The site on this PadR family transcriptional regulator poses a problem of mixed chemistry. Acidic and basic side chains lie among tyrosines, a leucine and a histidine, spread over helices, loops and strands. A binder has to cover the nonpolar surfaces while finding partners for the charges and backbone groups that it takes away from water.

Target sequence: MSTKDDSPDKSTGTNRSTARRNATAAADLTAFQNNILVILAEEPMYGLAIKRELETYYGEDVNHGRLYPNLDDLVERGFVKKSELDKRTNQYELTDDGLQVVFGHLDWAFSKLVTDDERAETVTDLIDSNTGRALATDGGEC

Starting antibody Fv: VH: QITLKESGPTLVKPTQTLTLTCTFSGFSLSSDSVGISWIRQPPGKALEWLALIVDPDDKHNNPSLKSRLTVTKDTSKNQVVLTMTNMDPVDTATYYCARISKSLSFDYWGQGTLVTVSS VL: DIQMTQSPSSLSTSVGDRVTITCRASQGIKKYLAWYQQKPGKAPKLLIYEASNLYSGVASRFSGSGSGTDFTFTISSLQPEDVATYFCQQDRRFPFTFGQGTKLEIK

Backbone model:
Amino acid sequence: MSTKDDSPDKSTGTNRSTARRNATAAADLTAFQNNILVILAEEPMYGLAIKRELETYYGEDVNHGRLYPNLDDLVERGFVKKSELDKRTNQYELTDDGLQVVFGHLDWAFSKLVTDDERAETVTDLIDSNTGRALATDGGEC
Amino acid sequence: QITLKESGPTLVKPTQTLTLTCTFSGFSLSSDSVGISWIRQPPGKALEWLALIVDPDDKHNNPSLKSRLTVTKDTSKNQVVLTMTNMDPVDTATYYCARISKSLSFDYWGQGTLVTVSS
Amino acid sequence: DIQMTQSPSSLSTSVGDRVTITCRASQGIKKYLAWYQQKPGKAPKLLIYEASNLYSGVASRFSGSGSGTDFTFTISSLQPEDVATYFCQQDRRFPFTFGQGTKLEIK
Repeated sequence: MSTKDDSPDKSTGTNRSTARRNATAAADLTAFQNNILVILAEEPMYGLAIKRELETYYGEDVNHGRLYPNLDDLVERGFVKKSELDKRTNQYELTDDGLQVVFGHLDWAFSKLVTDDERAETVTDLIDSNTGRALATDGGEC
Repeated sequence: QITLKESGPTLVKPTQTLTLTCTFSGFSLSSDSVGISWIRQPPGKALEWLALIVDPDDKHNNPSLKSRLTVTKDTSKNQVVLTMTNMDPVDTATYYCARISKSLSFDYWGQGTLVTVSS
Repeated sequence: DIQMTQSPSSLSTSVGDRVTITCRASQGIKKYLAWYQQKPGKAPKLLIYEASNLYSGVASRFSGSGSGTDFTFTISSLQPEDVATYFCQQDRRFPFTFGQGTKLEIK
């Protein structure tokens, strides 16, 4: 199920079977690689921008020798694509498969975290808080 | 301690190719340094970003200049070279090289070199 | 491309006055904005990075604020050596883009 021999499933956004396959793929990735996917879930970024986001998250330096081989591996796995138009930009973008890896991990995490109505409400509040932030970011973020 | 200096011709005729060299010291592109950019400023006008080169061979050009720009590096000489083809009088500007910092701001700049393009 | 628009384009004021310059981005750039000072015939000098962080060795009278699309640069008490042109610059996306500049003069 984790191989790409099958045709891509386009039938319905496929949160069930694709999510399970992508949760397994997320488990095969390092935390560092999964964090790169989460960063790119917001938007495409150039390599130095990804580095800066990782450094903010970790609170410590991330060197090129760690960053770029991991980006290359994610590209080879088909979770990230590298855009190079007319030698103009060298940016990285999450693929549909890459986004499904992020959602698969989230789905798995929620299956463990949401144990009762109180925790379900907590998760809903988190989503609402971030949805409000996302809707307010047309042209900007805080 | 950290320095950058631009060198090359100051007068170029229309259609000719400009080659500028940035020689820098006090840091290395191969030792987790961030990168070198070329930035120009026409007299009395805004700064325009031209290009960025980052080790390992991560290159970015301003799309408004398309294939006119080539940026190369010589790590052993601490040099970055800008080549810009088909020069035109509108390309008359002061050309700077600058280091991009960890915060992705330009924290060290060369003194700049004025390049005049006229017949 | 993300357009950076500064206001005002020029400003003339007195020593000791508070100076405020604004920069607006055509798209959201989070906090990824820098401010530079440029004196005639000189290269730009970095003052502020990531919207509000004072660069090392820069006088504390300089400050910056804002996020998203609207940013402000402030000189709390103008000094004679602050006569210069000031530029904002975004680094969220390529191509990196600069504001057109604000020329600051003393009356």

Binder residues are marked heavy or light, and unmarked residues belong to the target. Numbering runs sequentially along each chain and follows no antibody scheme. Nothing here is measured: all structures and outcomes come from computational prediction. Each round alters the parent, the best design so far, which at first is the starting Fv.

Round 1. Do heavy V54→F and heavy K102→Y leave binding unchanged?

Prediction: No, modelled binding drops sharply. In the parent, heavy V54 in CDR-H2 rests against L48 and H64, and heavy K102 in CDR-H3 forms a salt bridge with D61. The variant cannot be placed reliably on the target, so its contacts are unknown. Crowding by the phenyl ring and loss of the charge pair are both plausible causes.

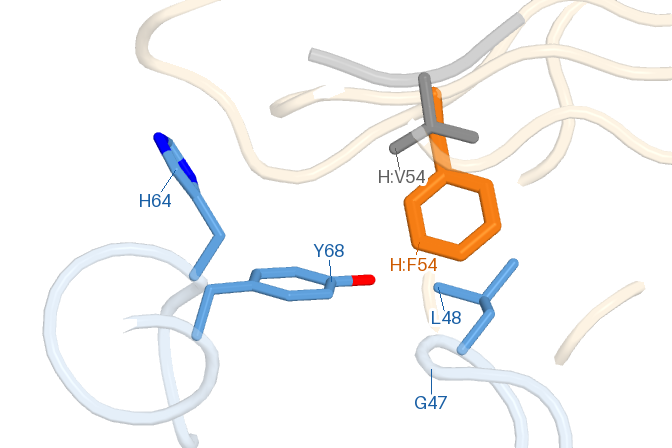
Heavy V54→F is shown with the old side chain in gray, the new one in orange, and target residues L48, H64 and Y68 in blue. Dashes in these pictures mark polar contacts in a single prediction; the text follows the consensus of the predictions, so the two can differ.

Round 2. Do heavy P56→M and heavy H60→D improve recognition of the target?

Prediction: No, computed recognition is about the same, and the parent stays. In CDR-H2, methionine keeps the proline's contact with Y68 and also reaches H64. Aspartate lies against N90, as histidine does, and adds hydrogen bonds to the backbones of R88 and N90. The pose shifts, bringing heavy L52 onto L48 but breaking the backbone hydrogen bond from heavy D55 to H64, so gains and losses may cancel.

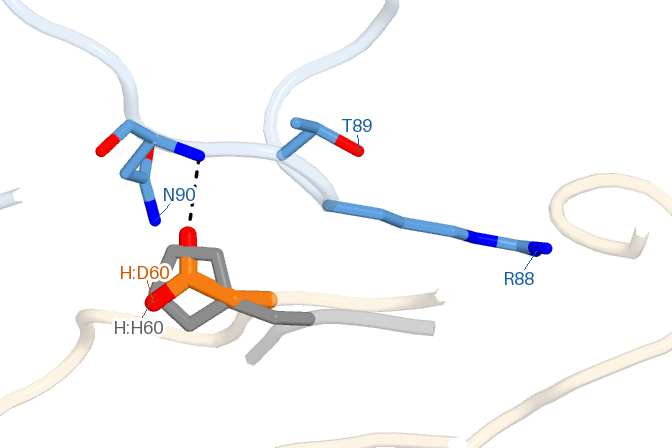
Heavy H60→D is shown beside target R88, T89 and N90.

Round 3. What consequence do heavy H60→D and light F94→L have for binding?

Prediction: Binding is expected to strengthen, and both substitutions enter the parent. Heavy D60 exchanges the histidine's packing against N90 for contact with T89 and a hydrogen bond to the N90 backbone. In CDR-L3, light L94 covers Y46 and T89, as phenylalanine does. Elsewhere, heavy S33 gains hydrogen bonds with H64, and heavy L52 meets L48. The smaller side chains may let the loops settle more closely, though neither can be credited alone.

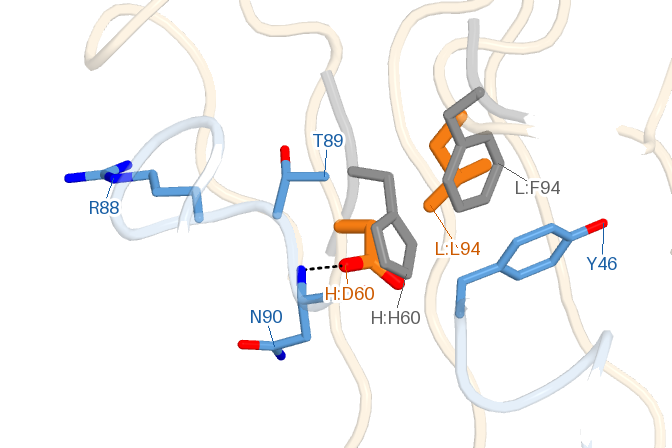
Heavy H60→D and light F94→L are shown with target Y46, R88, T89 and N90.

Round 4. Is binding unchanged by heavy L52→V and light K30→Y?

Prediction: No, computed binding falls steeply. The shorter valine in CDR-H2 loses the leucine's contact with L48, and tyrosine in CDR-L1 gives up the lysine's salt bridge with E42. Neither finds a lasting partner, and heavy S33 also lets go of H64. Lost nonpolar reach and lost charge could both contribute.

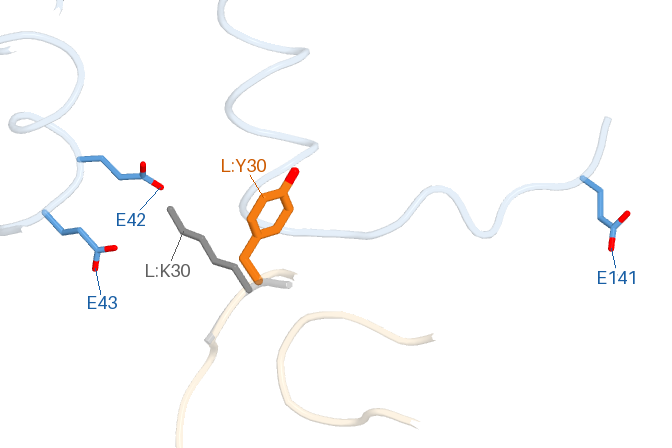
Light K30→Y is shown with target E42, E43 and E141.

Round 5. Do heavy V54→I and heavy D60→R confer better recognition?

Prediction: No, modelled recognition is far worse. Isoleucine retains L48 and H64 but loses the valine's contact with Y68. Arginine keeps the aspartate's contacts with T89 and the N90 backbone and adds packing against N90, while heavy S33 detaches from H64. Extra bulk may displace the heavy chain loops, or a positive charge may be unwelcome near R88.

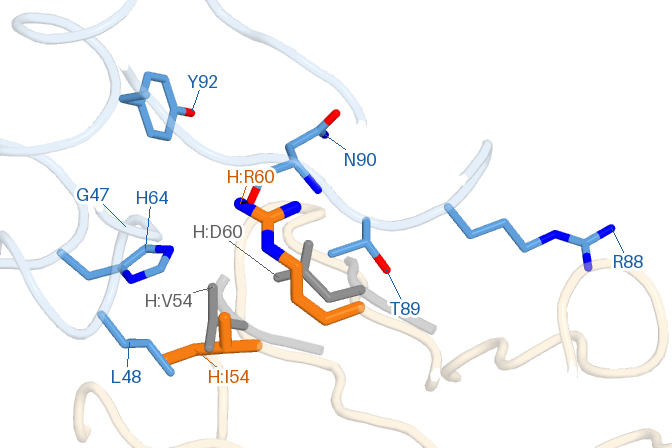
Heavy D60→R and heavy V54→I are shown with target L48, H64, R88, T89 and N90.

Round 6. How do light R92→Y and light R93→S affect binding?

Prediction: Expected binding hardly changes, and the parent is kept. Both CDR-L3 arginines form salt bridges with E43, and light R92 also bonds to the C142 backbone. Tyrosine instead lies against E43 and hydrogen-bonds to it, while serine only grazes Y46. Heavy L52 loses L48, and heavy L69 loses a backbone hydrogen bond to R88. These salt bridges seem replaceable, perhaps because tyrosine compensates.

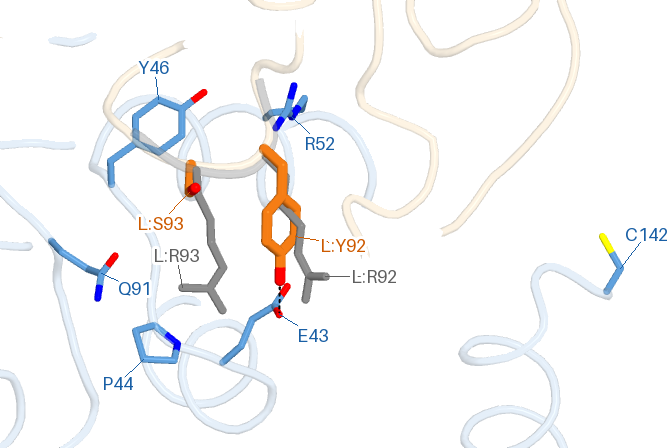
Light R92→Y and light R93→S are shown with target E43, Y46 and C142.

Round 7. Do heavy D55→L and heavy K102→Y leave binding as it is?

Prediction: No, modelled binding goes down. Leucine in CDR-H2 preserves the hydrogen bond to H64, which uses the binder's backbone. Tyrosine forfeits the D61 salt bridge and merely brushes K51 and E55. The pose shifts, separating heavy D58 from Y68 and heavy D60 from T89. Both variants carrying heavy K102→Y fare poorly, which suggests that the lysine matters without isolating its effect.

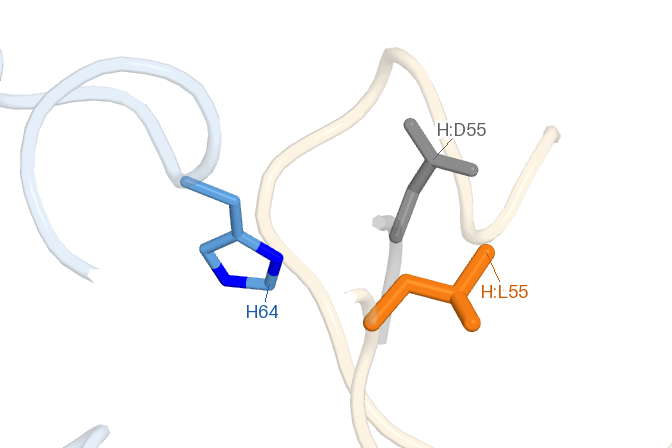
Heavy D55→L is shown beside target H64.

Round 8. Do heavy V34→I and light D91→L improve recognition?

Prediction: No, computed recognition worsens. Heavy position 34 in CDR-H1 only skims H64 with either side chain. Leucine in CDR-L3 keeps the backbone hydrogen bond to Y46 but cannot replace the aspartate's salt bridge with R52. New bridges join light E50 to R52 and light R92 to E53, while heavy N61 loses its hold on R88 and T89. Removing a countercharge beside R52 is a likely cost.

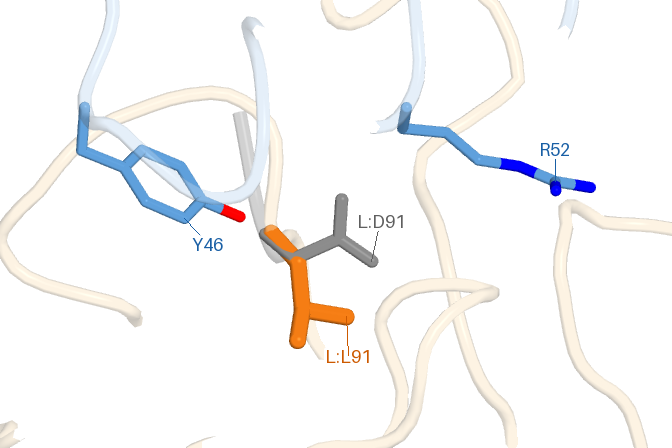
Light D91→L is shown with target Y46 and R52.

Round 9. What do heavy N61→H and light K30→R do to binding?

Prediction: Modelled binding stays about level, and neither substitution is kept. Histidine in CDR-H2 loses the asparagine's backbone hydrogen bonds with R88 and T89, retaining only a faint touch on T89. Arginine preserves the lysine's salt bridge with E42 and adds E43. A gain at the acidic patch may offset a loss along the strand.

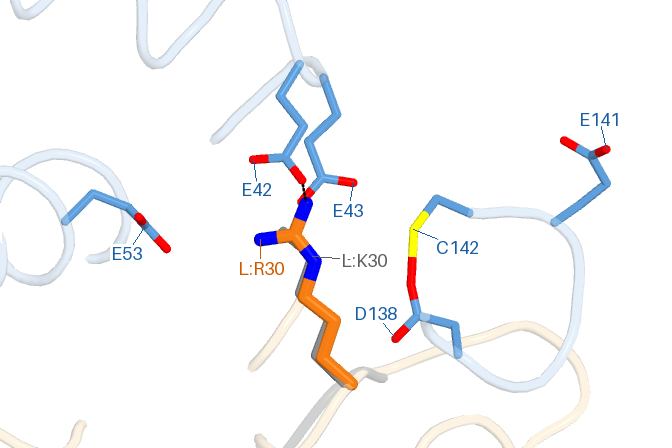
Light K30→R is shown with target E42, E43 and E53.

Round 10. Does binding stay the same with heavy S33→R and light F96→L?

Prediction: No, expected binding is much weaker. Serine in CDR-H1 nestles against N63 and H64 and hydrogen-bonds with the latter, whereas arginine lies along D61 and N63 and abandons H64. In CDR-L3, leucine scarcely reaches Y46, which phenylalanine packs against. Heavy P56 also loses Y68. Both the small polar residue and the aromatic ring may be needed for a close fit.

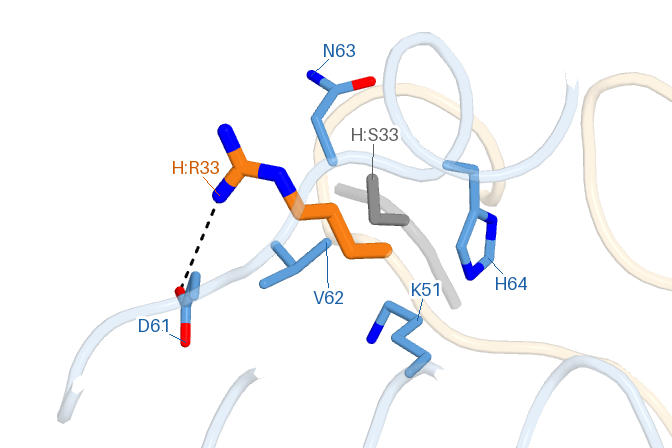
Heavy S33→R is shown with target D61, N63 and H64.

Round 11. Do heavy D58→E and light R92→K confer better recognition?

Prediction: Yes, computed recognition improves, and both substitutions join the parent. Aspartate in CDR-H2 hydrogen-bonds to Y68 and N90. Glutamate, longer by a methylene, packs against both, hydrogen-bonds to N90 and Y92, and forms a salt bridge with K82. Light K92 keeps the E43 bridge but drops the bond to C142. Heavy K102 adds packing against D61, while heavy L52 leaves L48. The glutamate's reach is an attractive explanation, although the substitutions are not tested separately.

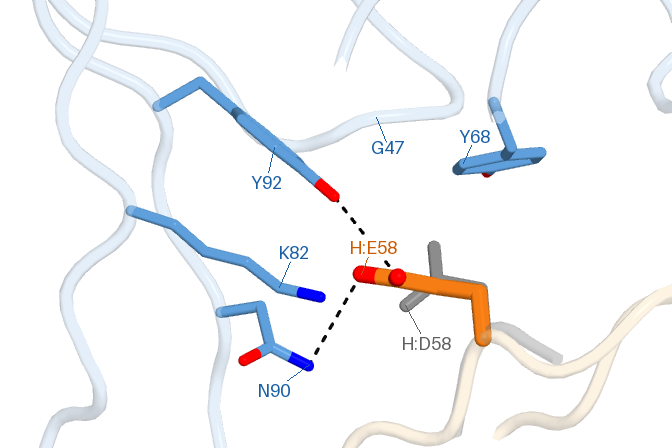
Heavy D58→E is shown with target Y68, K82, N90 and Y92.

Round 12. What consequence do heavy V34→S and light R93→K have for binding?

Prediction: Essentially none is expected, so the parent stands. Serine, like valine, makes only glancing contact with H64, and lysine maintains the arginine's salt bridge with E43. A peripheral change and a conserved charge apparently disturb little.

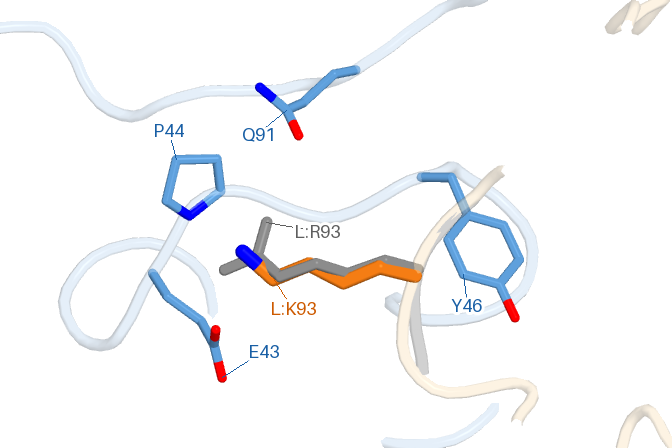
Light R93→K is shown with target E43, P44, Y46 and Q91.

Round 13. Do heavy K59→W and light L94→Y leave binding unchanged?

Prediction: No, modelled binding declines. Tryptophan in CDR-H2 retains the lysine's backbone hydrogen bond to N90, and tyrosine meets Y46 and T89 as leucine does. The contacts do not explain the decline.

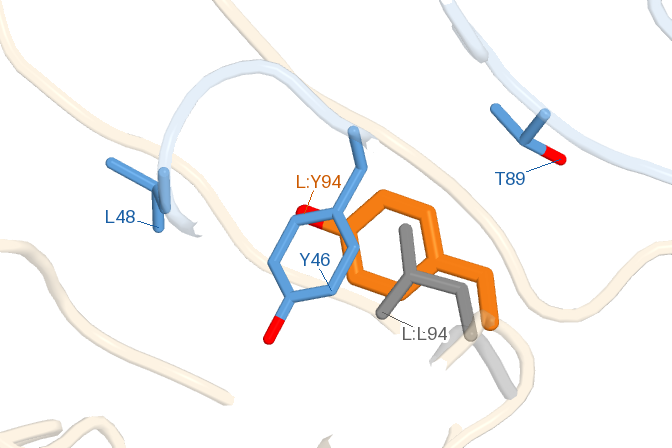
Light L94→Y is shown with target Y46, L48 and T89.

Round 14. Do light Y32→P and light L94→A improve recognition?

Prediction: No, computed recognition deteriorates greatly. In the parent, light Y32 in CDR-L1 lies against R52 and hydrogen-bonds to E53, while light L94 covers Y46 and T89. No dependable arrangement emerges for the variant. Proline lacks the aromatic ring and hydroxyl and may distort the loop, and alanine offers little packing surface.

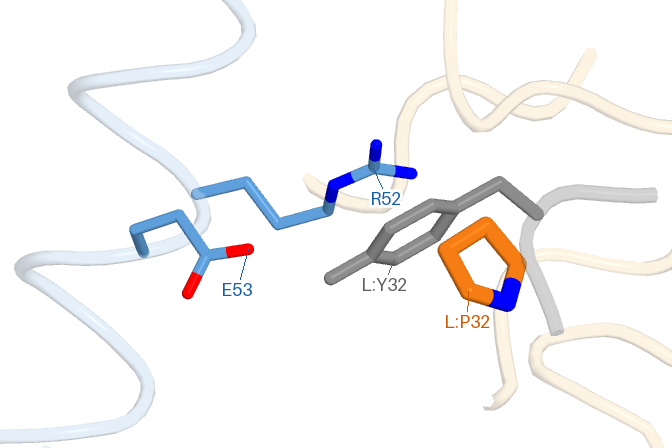
Light Y32→P is shown with target R52 and E53.

Round 15. How do heavy K59→W and heavy N61→W affect binding?

Prediction: Expected binding is about the same, and the parent remains. Heavy W59 keeps the backbone bond to N90 and adds contact with R88. Heavy W61 rests on R88 and T89 without the asparagine's backbone bonds. Heavy L52 regains L48, but heavy S33 loosens from H64 and heavy D60 leaves T89, so new packing may just balance the losses. Tolerance of heavy W59 here points tentatively to light L94→Y as the liability in round 13.

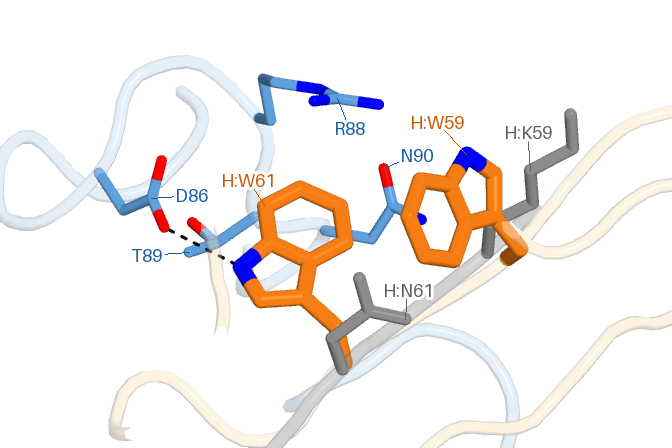
Heavy N61→W and heavy K59→W are shown with target D86, R88, T89 and N90.

The best design overall comes from round 11 and carries heavy D58→E, heavy H60→D, light R92→K and light F94→L. It is predicted to bind better than the starting Fv, with moderate confidence in the modelled interface.

Final sequence: VH: QITLKESGPTLVKPTQTLTLTCTFSGFSLSSDSVGISWIRQPPGKALEWLALIVDPDEKDNNPSLKSRLTVTKDTSKNQVVLTMTNMDPVDTATYYCARISKSLSFDYWGQGTLVTVSS VL: DIQMTQSPSSLSTSVGDRVTITCRASQGIKKYLAWYQQKPGKAPKLLIYEASNLYSGVASRFSGSGSGTDFTFTISSLQPEDVATYFCQQDKRLPFTFGQGTKLEIK

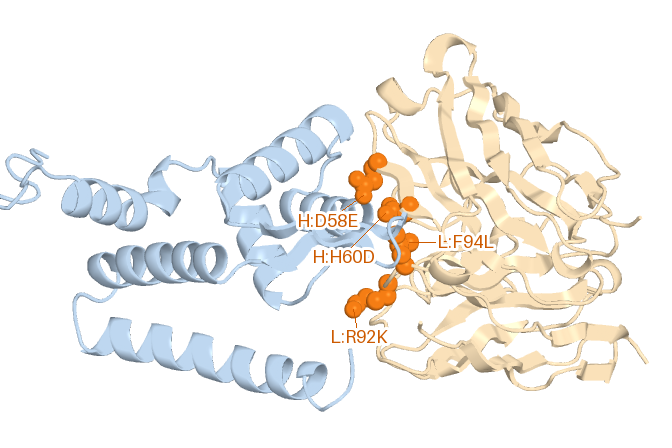
The whole final complex is shown with the target in pale blue, the binder in pale orange, and side chains that differ from the start as orange spheres.

For this target, the predictions favor closely fitted packing surrounded by matched charges, although every inference rests on paired substitutions. Heavy V54, heavy L104, light L94 and light F96 cover the surface formed by Y46, L48, H64 and Y68, with small, polar heavy S33 beside H64. Along the strands, the preferred design has acidic residues: a glutamate at heavy 58 long enough to reach K82 and Y92, and a compact aspartate at heavy 60 beside T89 and N90. R52 is best served by acidic light D91 and aromatic light Y32, while positive side chains at light 30 and heavy 102 answer E42 and D61.

Light 92 and 93 and heavy 61 appear more forgiving. The predictions argue against extra bulk at heavy 54, arginine at heavy 33 or 60, tyrosine or alanine at light 94, and shortening heavy L52. They also disfavor designs that remove the aromatic rings at light 32 and 96 or the charges at light 30, light 91 and heavy 102.